# Mutating a nanobody against a STAS domain, candidate by candidate

A glutamate sits at the end of a helix, its negative charge just beyond a pair of leucines. This patch belongs to our target, a STAS domain-containing protein from the Cyanobacteriota/Melainabacteria group, and the binder facing it is a nanobody. All structures and outcomes below come from computational prediction and may not reflect real binding.

Target sequence, possibly one domain of a longer protein: MNLCLTNLKKNISLLKPVKSGNRDINCLIAQIKLLISESLDKNIILDLTEINFLDCIKVSAIIGTYHFLDLNNKKIYIIVGNKEVKDSIKTLSFDNIEIIYSRNNIALESIA

Starting nanobody: EVQLVESGGGLVQAGGSLRLSCVASGISISDHMLAWYRQPPGNERDWVATIFKKRGAYADSVKGRFTVSRDNAKNTLYLQMNSLEPEDTATYYCWDTFDDIWGQGTLVTVSS

Here is the predicted structure of the unmutated complex.
Amino acid sequence: MNLCLTNLKKNISLLKPVKSGNRDINCLIAQIKLLISESLDKNIILDLTEINFLDCIKVSAIIGTYHFLDLNNKKIYIIVGNKEVKDSIKTLSFDNIEIIYSRNNIALESIA
Amino acid sequence: EVQLVESGGGLVQAGGSLRLSCVASGISISDHMLAWYRQPPGNERDWVATIFKKRGAYADSVKGRFTVSRDNAKNTLYLQMNSLEPEDTATYYCWDTFDDIWGQGTLVTVSS
């Protein structure tokens, strides 16, 4: 999987993992953390619409940890494509984190 | 063409140390996210460590004992393994996460 940050516009980057079932989820989480930590953009859109249900929950819970985001001075927008995933992680919406349900890739206009 | 070649594996007593090397060609490692995985005999590959730019991340089982680093001038990724335990016995692979390229592996055997 070729995972990298894509600049959408000034101070906003997109990260959209596409994970096959053969990738270690802990490695994917480490990759996401490292890419976010090294980014100069303060607003990161993490689009999880192409990874499976359980992996979405695990990624969202760990990346959405307030402590991690606070240390990196970032605002994270987590996009999920399944309403059950959003409902399962809804309590992770804190000051630095927003969970967005979208069936389509159209939520970008409403973000930052 | 991107190639990764691991070396530095061997037999070491428990409590000992080894340093693994992964020499890359066809890419500059300074711009890539690279990882170490290991495959214990008869088991699946397990994530060990990942490095991107100046930051590393580690599996819980190796934290405090292993250090991932790189030398950009030599285009080489390193894994320093200290306080080795028999459970660290495995074939160690380097992985270019951006190009999805694996090396051939180097065997590490830790004897009690």

Numbering runs sequentially along each chain and follows no antibody scheme. The target's glutamate is E38, and the leucines are L34 and L35. In the starting model, the binder's F52, K53 and R55, all in CDR2, gather around E38, while its framework residues Y37 and W47 lie near the target's C27. Each candidate is built on the current lead, the best design so far, and compared with it.

## 1. T97F

In the model, T97F hurts binding. The binder's T97, in CDR3, only grazes the target's M1, N2 and Q31, and with phenylalanine there the complex can no longer be placed reliably. The ring may need more room than this spot offers, though the contacts cannot confirm that. The starting design remains the lead.

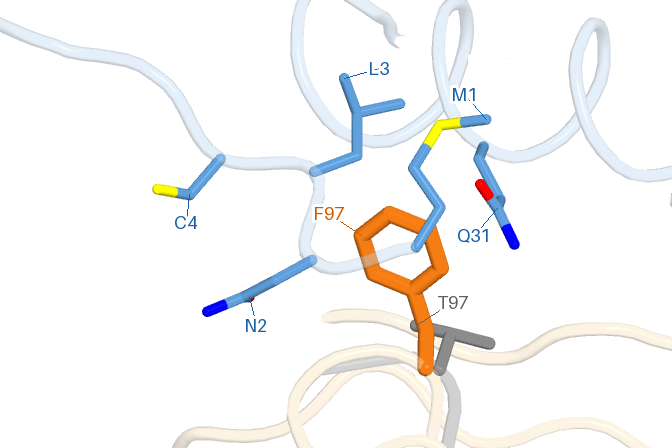
T97F laid onto the earlier design's pose, with the old side chain in gray, the new one in orange and the target's M1, N2, L3, C4 and Q31 in blue. In every panel, a dashed line is a polar contact in that particular model; the text follows the consensus of the predictions, so the two can differ.

## 2. F52Y

The predicted interface after F52Y is plausibly more stable. The binder's F52 rests against the target's L34, L35 and E38, and tyrosine keeps the same partners. A ring tipped with a hydroxyl may suit a surface that runs from greasy leucines to a charged edge, but no new hydrogen bond appears to explain the gain. F52Y joins the lead.

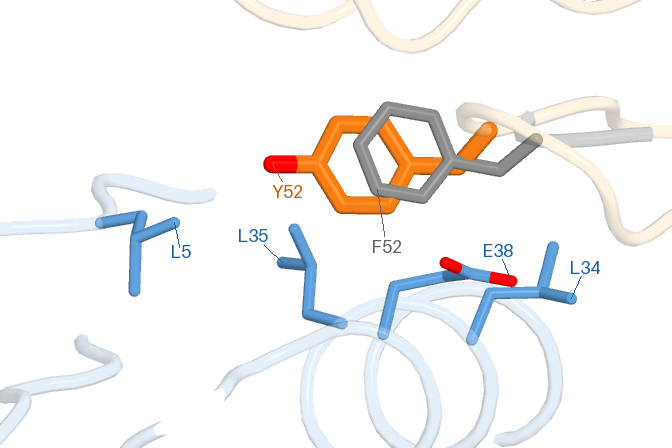
F52Y with the target's L5, L34, L35 and E38.

## 3. Y52I

Introducing Y52I sharply decreases the binder's predicted affinity. Tyrosine spans the target's L34, L35 and E38, whereas isoleucine yields no trustworthy arrangement of the complex. Isoleucine is hydrophobic too, but short and branched, which suggests that the reach and flat face of the ring matter. The lead keeps Y52.

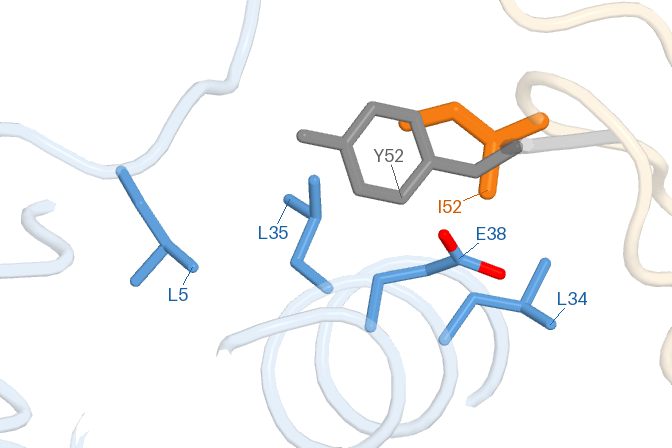
Y52I with the target's L5, L34, L35 and E38.

## 4. A57V and F98N

Grafting A57V and F98N onto the current lead improves its modelled grip on the target. In CDR2, the binder's A57 touches the target's L34, and the larger valine reaches A30 as well, covering more of the nonpolar helix face. In CDR3, F98 only skims the target's L3 and L35, whereas asparagine settles against L5.

The whole binder also shifts. Its M33 trades the target's L35 for L5, its Y37 leaves C27 and hydrogen-bonds to the backbone of M1, and its W47 trades N26 for Q31. Both mutations are carried forward, and neither can be credited alone.

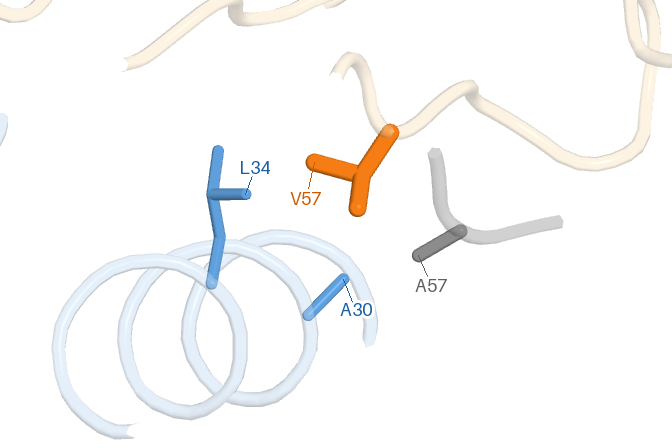
A57V with the target's A30 and L34.

## 5. Y52R

The Y52R variant is expected to lose affinity. The binder's Y52 now covers the target's L34, L35, E38 and S39. Arginine forms a salt bridge with E38 and still touches L35, but gives up L34 and S39. The binder moves again, and its M33, Y37 and W47 lose the contacts they had just gained with the target's L5, M1 and Q31. An added charge pair apparently cannot replace the ring's broad coverage, and Y52 stays.

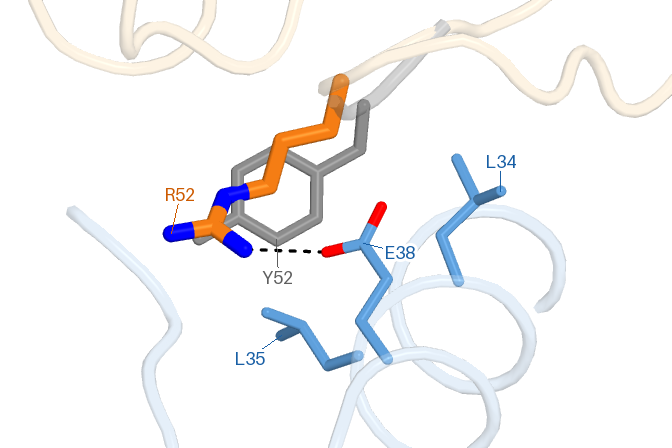
Y52R with the target's L34, L35 and E38, the old binder laid onto the new pose.

## 6. W95I

The W95I variant probably binds about as well as the current lead, by prediction. The binder's W95, in CDR3, lies against N2 and L3 of the target's N-terminal strand, while isoleucine hardly reaches N2. Other contacts rearrange: the binder's D100 gains a hydrogen bond to the target's N2, its M33 exchanges Q31 for L35, and its T97 loses L5. These gains and losses may cancel out. With no improvement, the lead keeps W95.

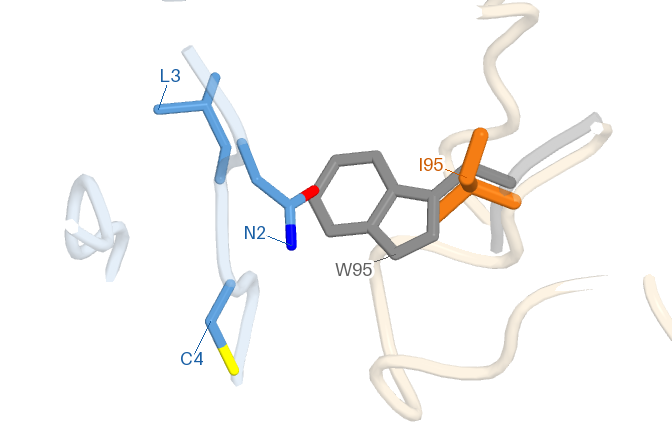
W95I with the target's N2, L3 and C4.

## 7. R55Q

R55Q is computed to hurt binding. The binder's R55 lies along the target's L34 and E38, hydrogen-bonds to S37 and forms a salt bridge with E38. Glutamine retains only a simple contact with E38, and the binder's T50 loses L34 too. Being shorter and neutral, glutamine probably lacks both the reach and the charge that this helix end favors. R55 stays.

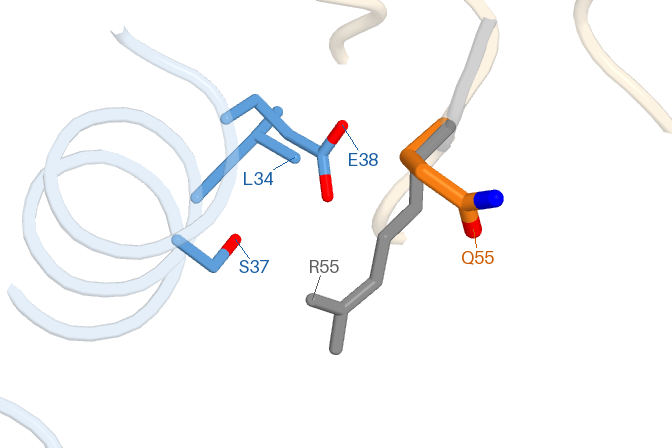
R55Q with the target's L34, S37 and E38.

## 8. Y52F

After Y52F, the modelled interface is plausibly less stable. Both rings touch the target's L34, L35, E38 and S39, so the contacts do not explain the difference. Still, this reversal agrees with candidate 2: tyrosine is preferred both before and after the binder's shift, which points to some benefit from the hydroxyl. The lead retains Y52.

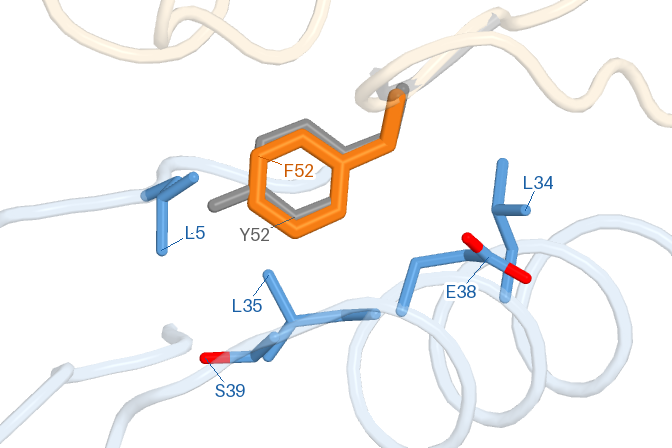
Y52F with the target's L5, L34, L35, E38 and S39.

## 9. R55F

Introducing R55F greatly lowers the predicted affinity. No dependable binding mode emerges, and phenylalanine could supply neither arginine's hydrogen bond to the target's S37 nor its salt bridge with E38. Together with R55Q, this suggests that the position needs a long, positive side chain, for which neither polarity nor bulk is a substitute. R55 is kept.

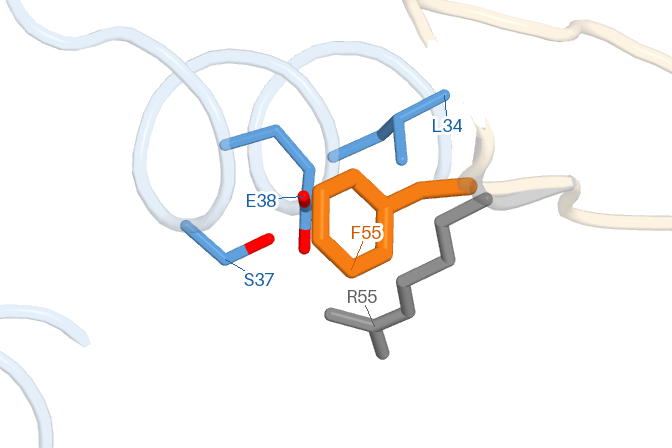
R55F laid onto the earlier design's pose, with the target's L34, S37 and E38.

## 10. T97S

Adding T97S to the current lead tightens its predicted hold on the target. By now the binder's T97 sits against the target's L3, C4 and L5. Serine replaces that packing with hydrogen bonds to the backbone of L3 and L5, while the binder's M33 exchanges the target's Q31 for L3. Removing a methyl group may let the hydroxyl approach the strand more closely, and a tight space would also fit the result for T97F. T97S is carried forward.

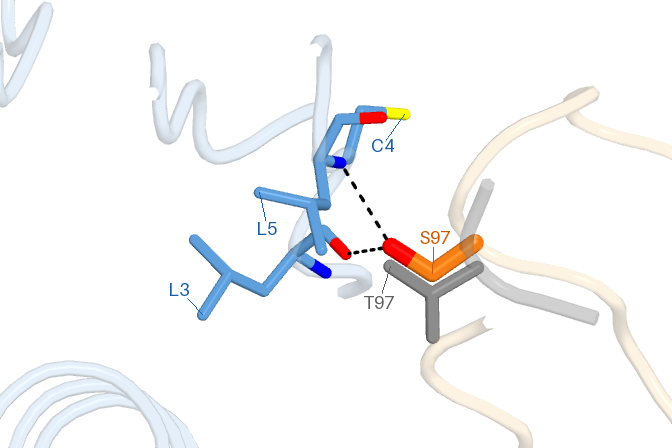
T97S with the target's L3, C4 and L5.

## 11. D100P

The D100P variant is expected to gain affinity. The binder's D100, in CDR3, formed a salt bridge with the target's R23 in the starting design, but has no lasting partner in the current lead. Proline makes a nonpolar contact with the target's C4, and its ring may also stiffen the loop.

Elsewhere, the binder's M33 returns from the target's L3 to Q31, its W47 gains A30, and its Y37 gains contact with M1 while losing a hydrogen bond to N2. The binder's S97 also gives up a hydrogen bond to the backbone of L5, although the two main chains remain bonded there. D100P joins the lead.

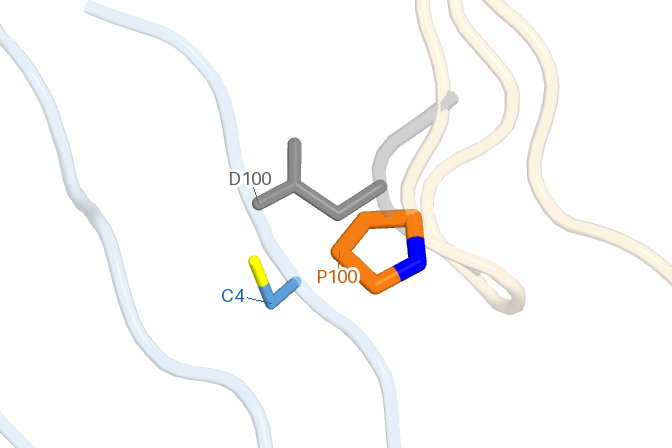
D100P with the target's C4.

## 12. T50K and P100A

The variant with T50K and P100A probably binds far worse, according to the model. In the current lead, the binder's T50, in CDR2, hydrogen-bonds to the target's Q31 and nestles against Q31 and L34, while its P100 touches C4. With both replaced, the complex has no convincing predicted arrangement. Lysine may crowd the helix and alanine may relax CDR3, but the two effects cannot be separated. Neither mutation is kept.

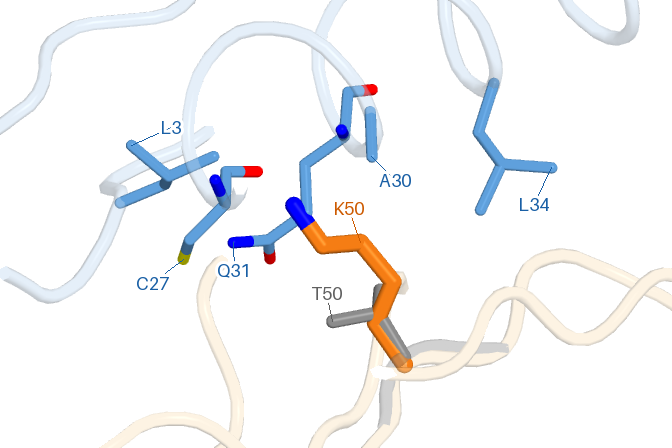
T50K laid onto the earlier design's pose, with the target's L3, C27, A30, Q31 and L34.

## 13. T50I

T50I hurts binding in the prediction. Isoleucine still meets the target's Q31 and L34, but has no hydroxyl to hydrogen-bond with Q31. The binder's W47 also loses Q31, while its M33 gains L35. The missing bond, the extra bulk or both may be responsible. T50 stays.

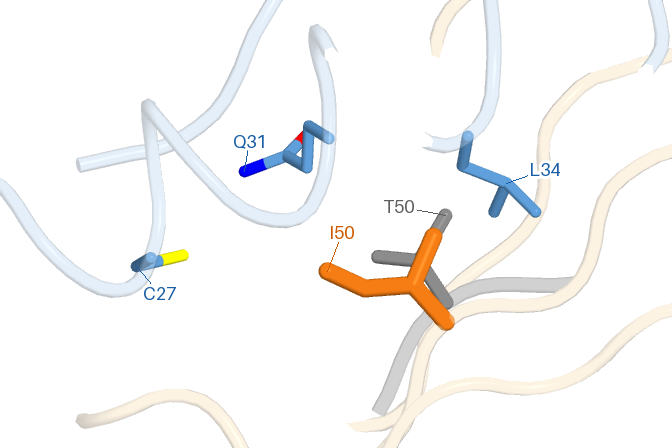
T50I with the target's C27, Q31 and L34.

## 14. K53G

With K53G, the computed interface is plausibly as stable as before. The binder's K53 leans on the target's E38 without forming a salt bridge, and glycine makes only faint contact. The backbone of the binder's K54 gains a hydrogen bond to E38, while its R55 loses L34. Either the lysine contributes little or the new bond compensates for its removal. The lead is unchanged.

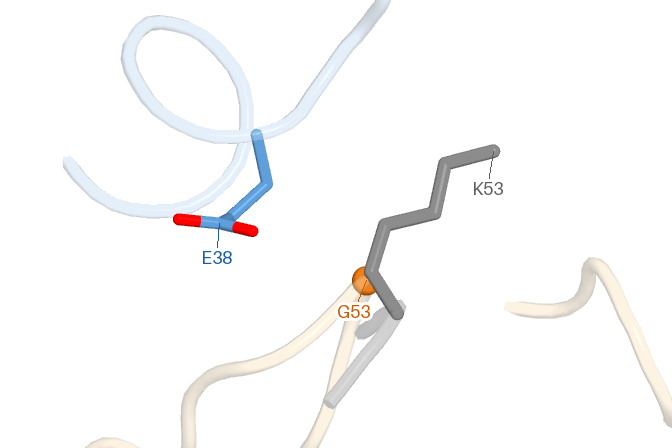
K53G with the target's E38.

## 15. I51L

Introducing I51L leaves the predicted affinity essentially unchanged. At this CDR2 position, isoleucine and leucine alike only brush the target's L34. Swapping similar side chains so far from the target probably gives the interface little to respond to. The lead keeps I51.

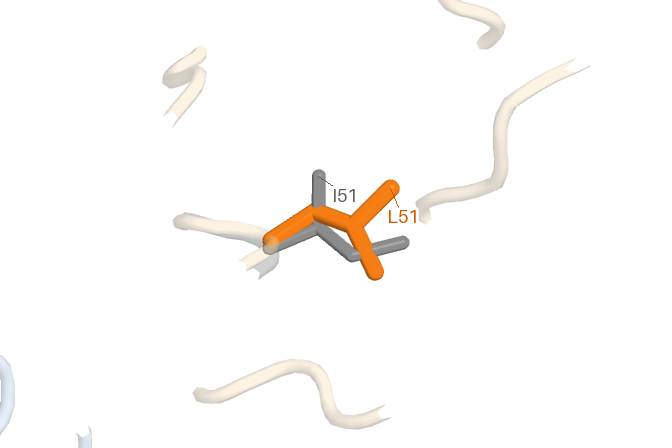
I51L, with no target residue close enough to be drawn.

## 16. T50Q

Grafting T50Q onto the current lead loosens its modelled grip. Glutamine preserves both the hydrogen bond to the target's Q31 and the packing against Q31 and L34. The losses lie elsewhere: the binder's M33 leaves Q31, its W47 leaves A30, and its E44 loses a hydrogen bond to the backbone of the target's N22. Hydrogen bonding alone is therefore not enough. Every replacement tried for T50 is larger than threonine, which suggests that compactness matters. T50 remains.

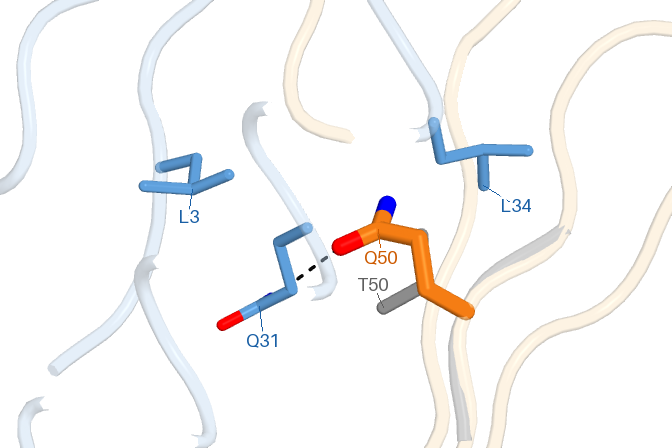
T50Q with the target's L3, Q31 and L34.

## 17. W95F and S97K

The variant with W95F and S97K is predicted to lose a great deal of affinity. The binder's W95 touches the target's N2 and L3 and hydrogen-bonds to the backbone of L3. Phenylalanine, which has no ring nitrogen, keeps only N2. Lysine at 97 retains serine's bonds to the backbone of L3 and L5, and adds packing against L3 and a hydrogen bond to Q31.

However, the binder's W47 and T50 lose the target's A30 and L34, and its Y37 trades contact with M1 for a hydrogen bond to N2. The long lysine may disturb the fit against the helix, but the blame cannot be assigned to either mutation alone. Neither is carried forward.

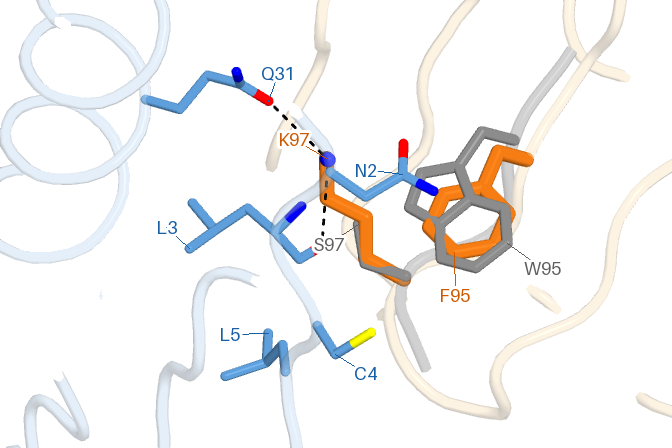
S97K and W95F with the target's N2, L3, C4, L5 and Q31.

## The resulting design

The best design overall is candidate 11, which carries F52Y, A57V, T97S, F98N and D100P. It is predicted to bind far better than the starting nanobody, and its interface is modelled with confidence.

Final nanobody: EVQLVESGGGLVQAGGSLRLSCVASGISISDHMLAWYRQPPGNERDWVATIYKKRGVYADSVKGRFTVSRDNAKNTLYLQMNSLEPEDTATYYCWDSNDPIWGQGTLVTVSS

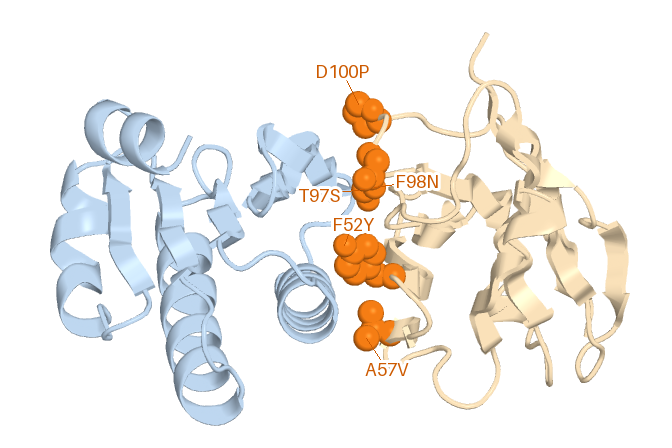
The whole final complex, with the target in pale blue, the binder in pale orange and the side chains that differ from the start as orange spheres.

## What this target wants from a binder

Along the target's helix, the predictions favor tyrosine at binder position 52, spread over L34, L35 and E38, and arginine at 55, pairing with E38 and S37. They favor a compact threonine at 50, against Q31 and L34. Valine at 57 covers A30 and L34, although its benefit is seen only together with N98.

Along the target's N-terminal strand, they favor a small serine at binder position 97, bonded to the backbone, and proline at 100, against C4. The binder's M33 bridges strand and helix. Its framework adds Y37 and W102 at the target's N-terminus, W47 on the helix, and E44, R45 and D46 at N22, though none of these is tested by mutation.

Binder positions 51, 53 and 95 each tolerate the single substitution tried, without gain. The predictions argue against removing the ring or hydroxyl at 52, losing the arginine at 55, or enlarging the side chains at 50 and 97. They also caution against trusting a new salt bridge or hydrogen bond when it comes at the cost of packing along the target's helix.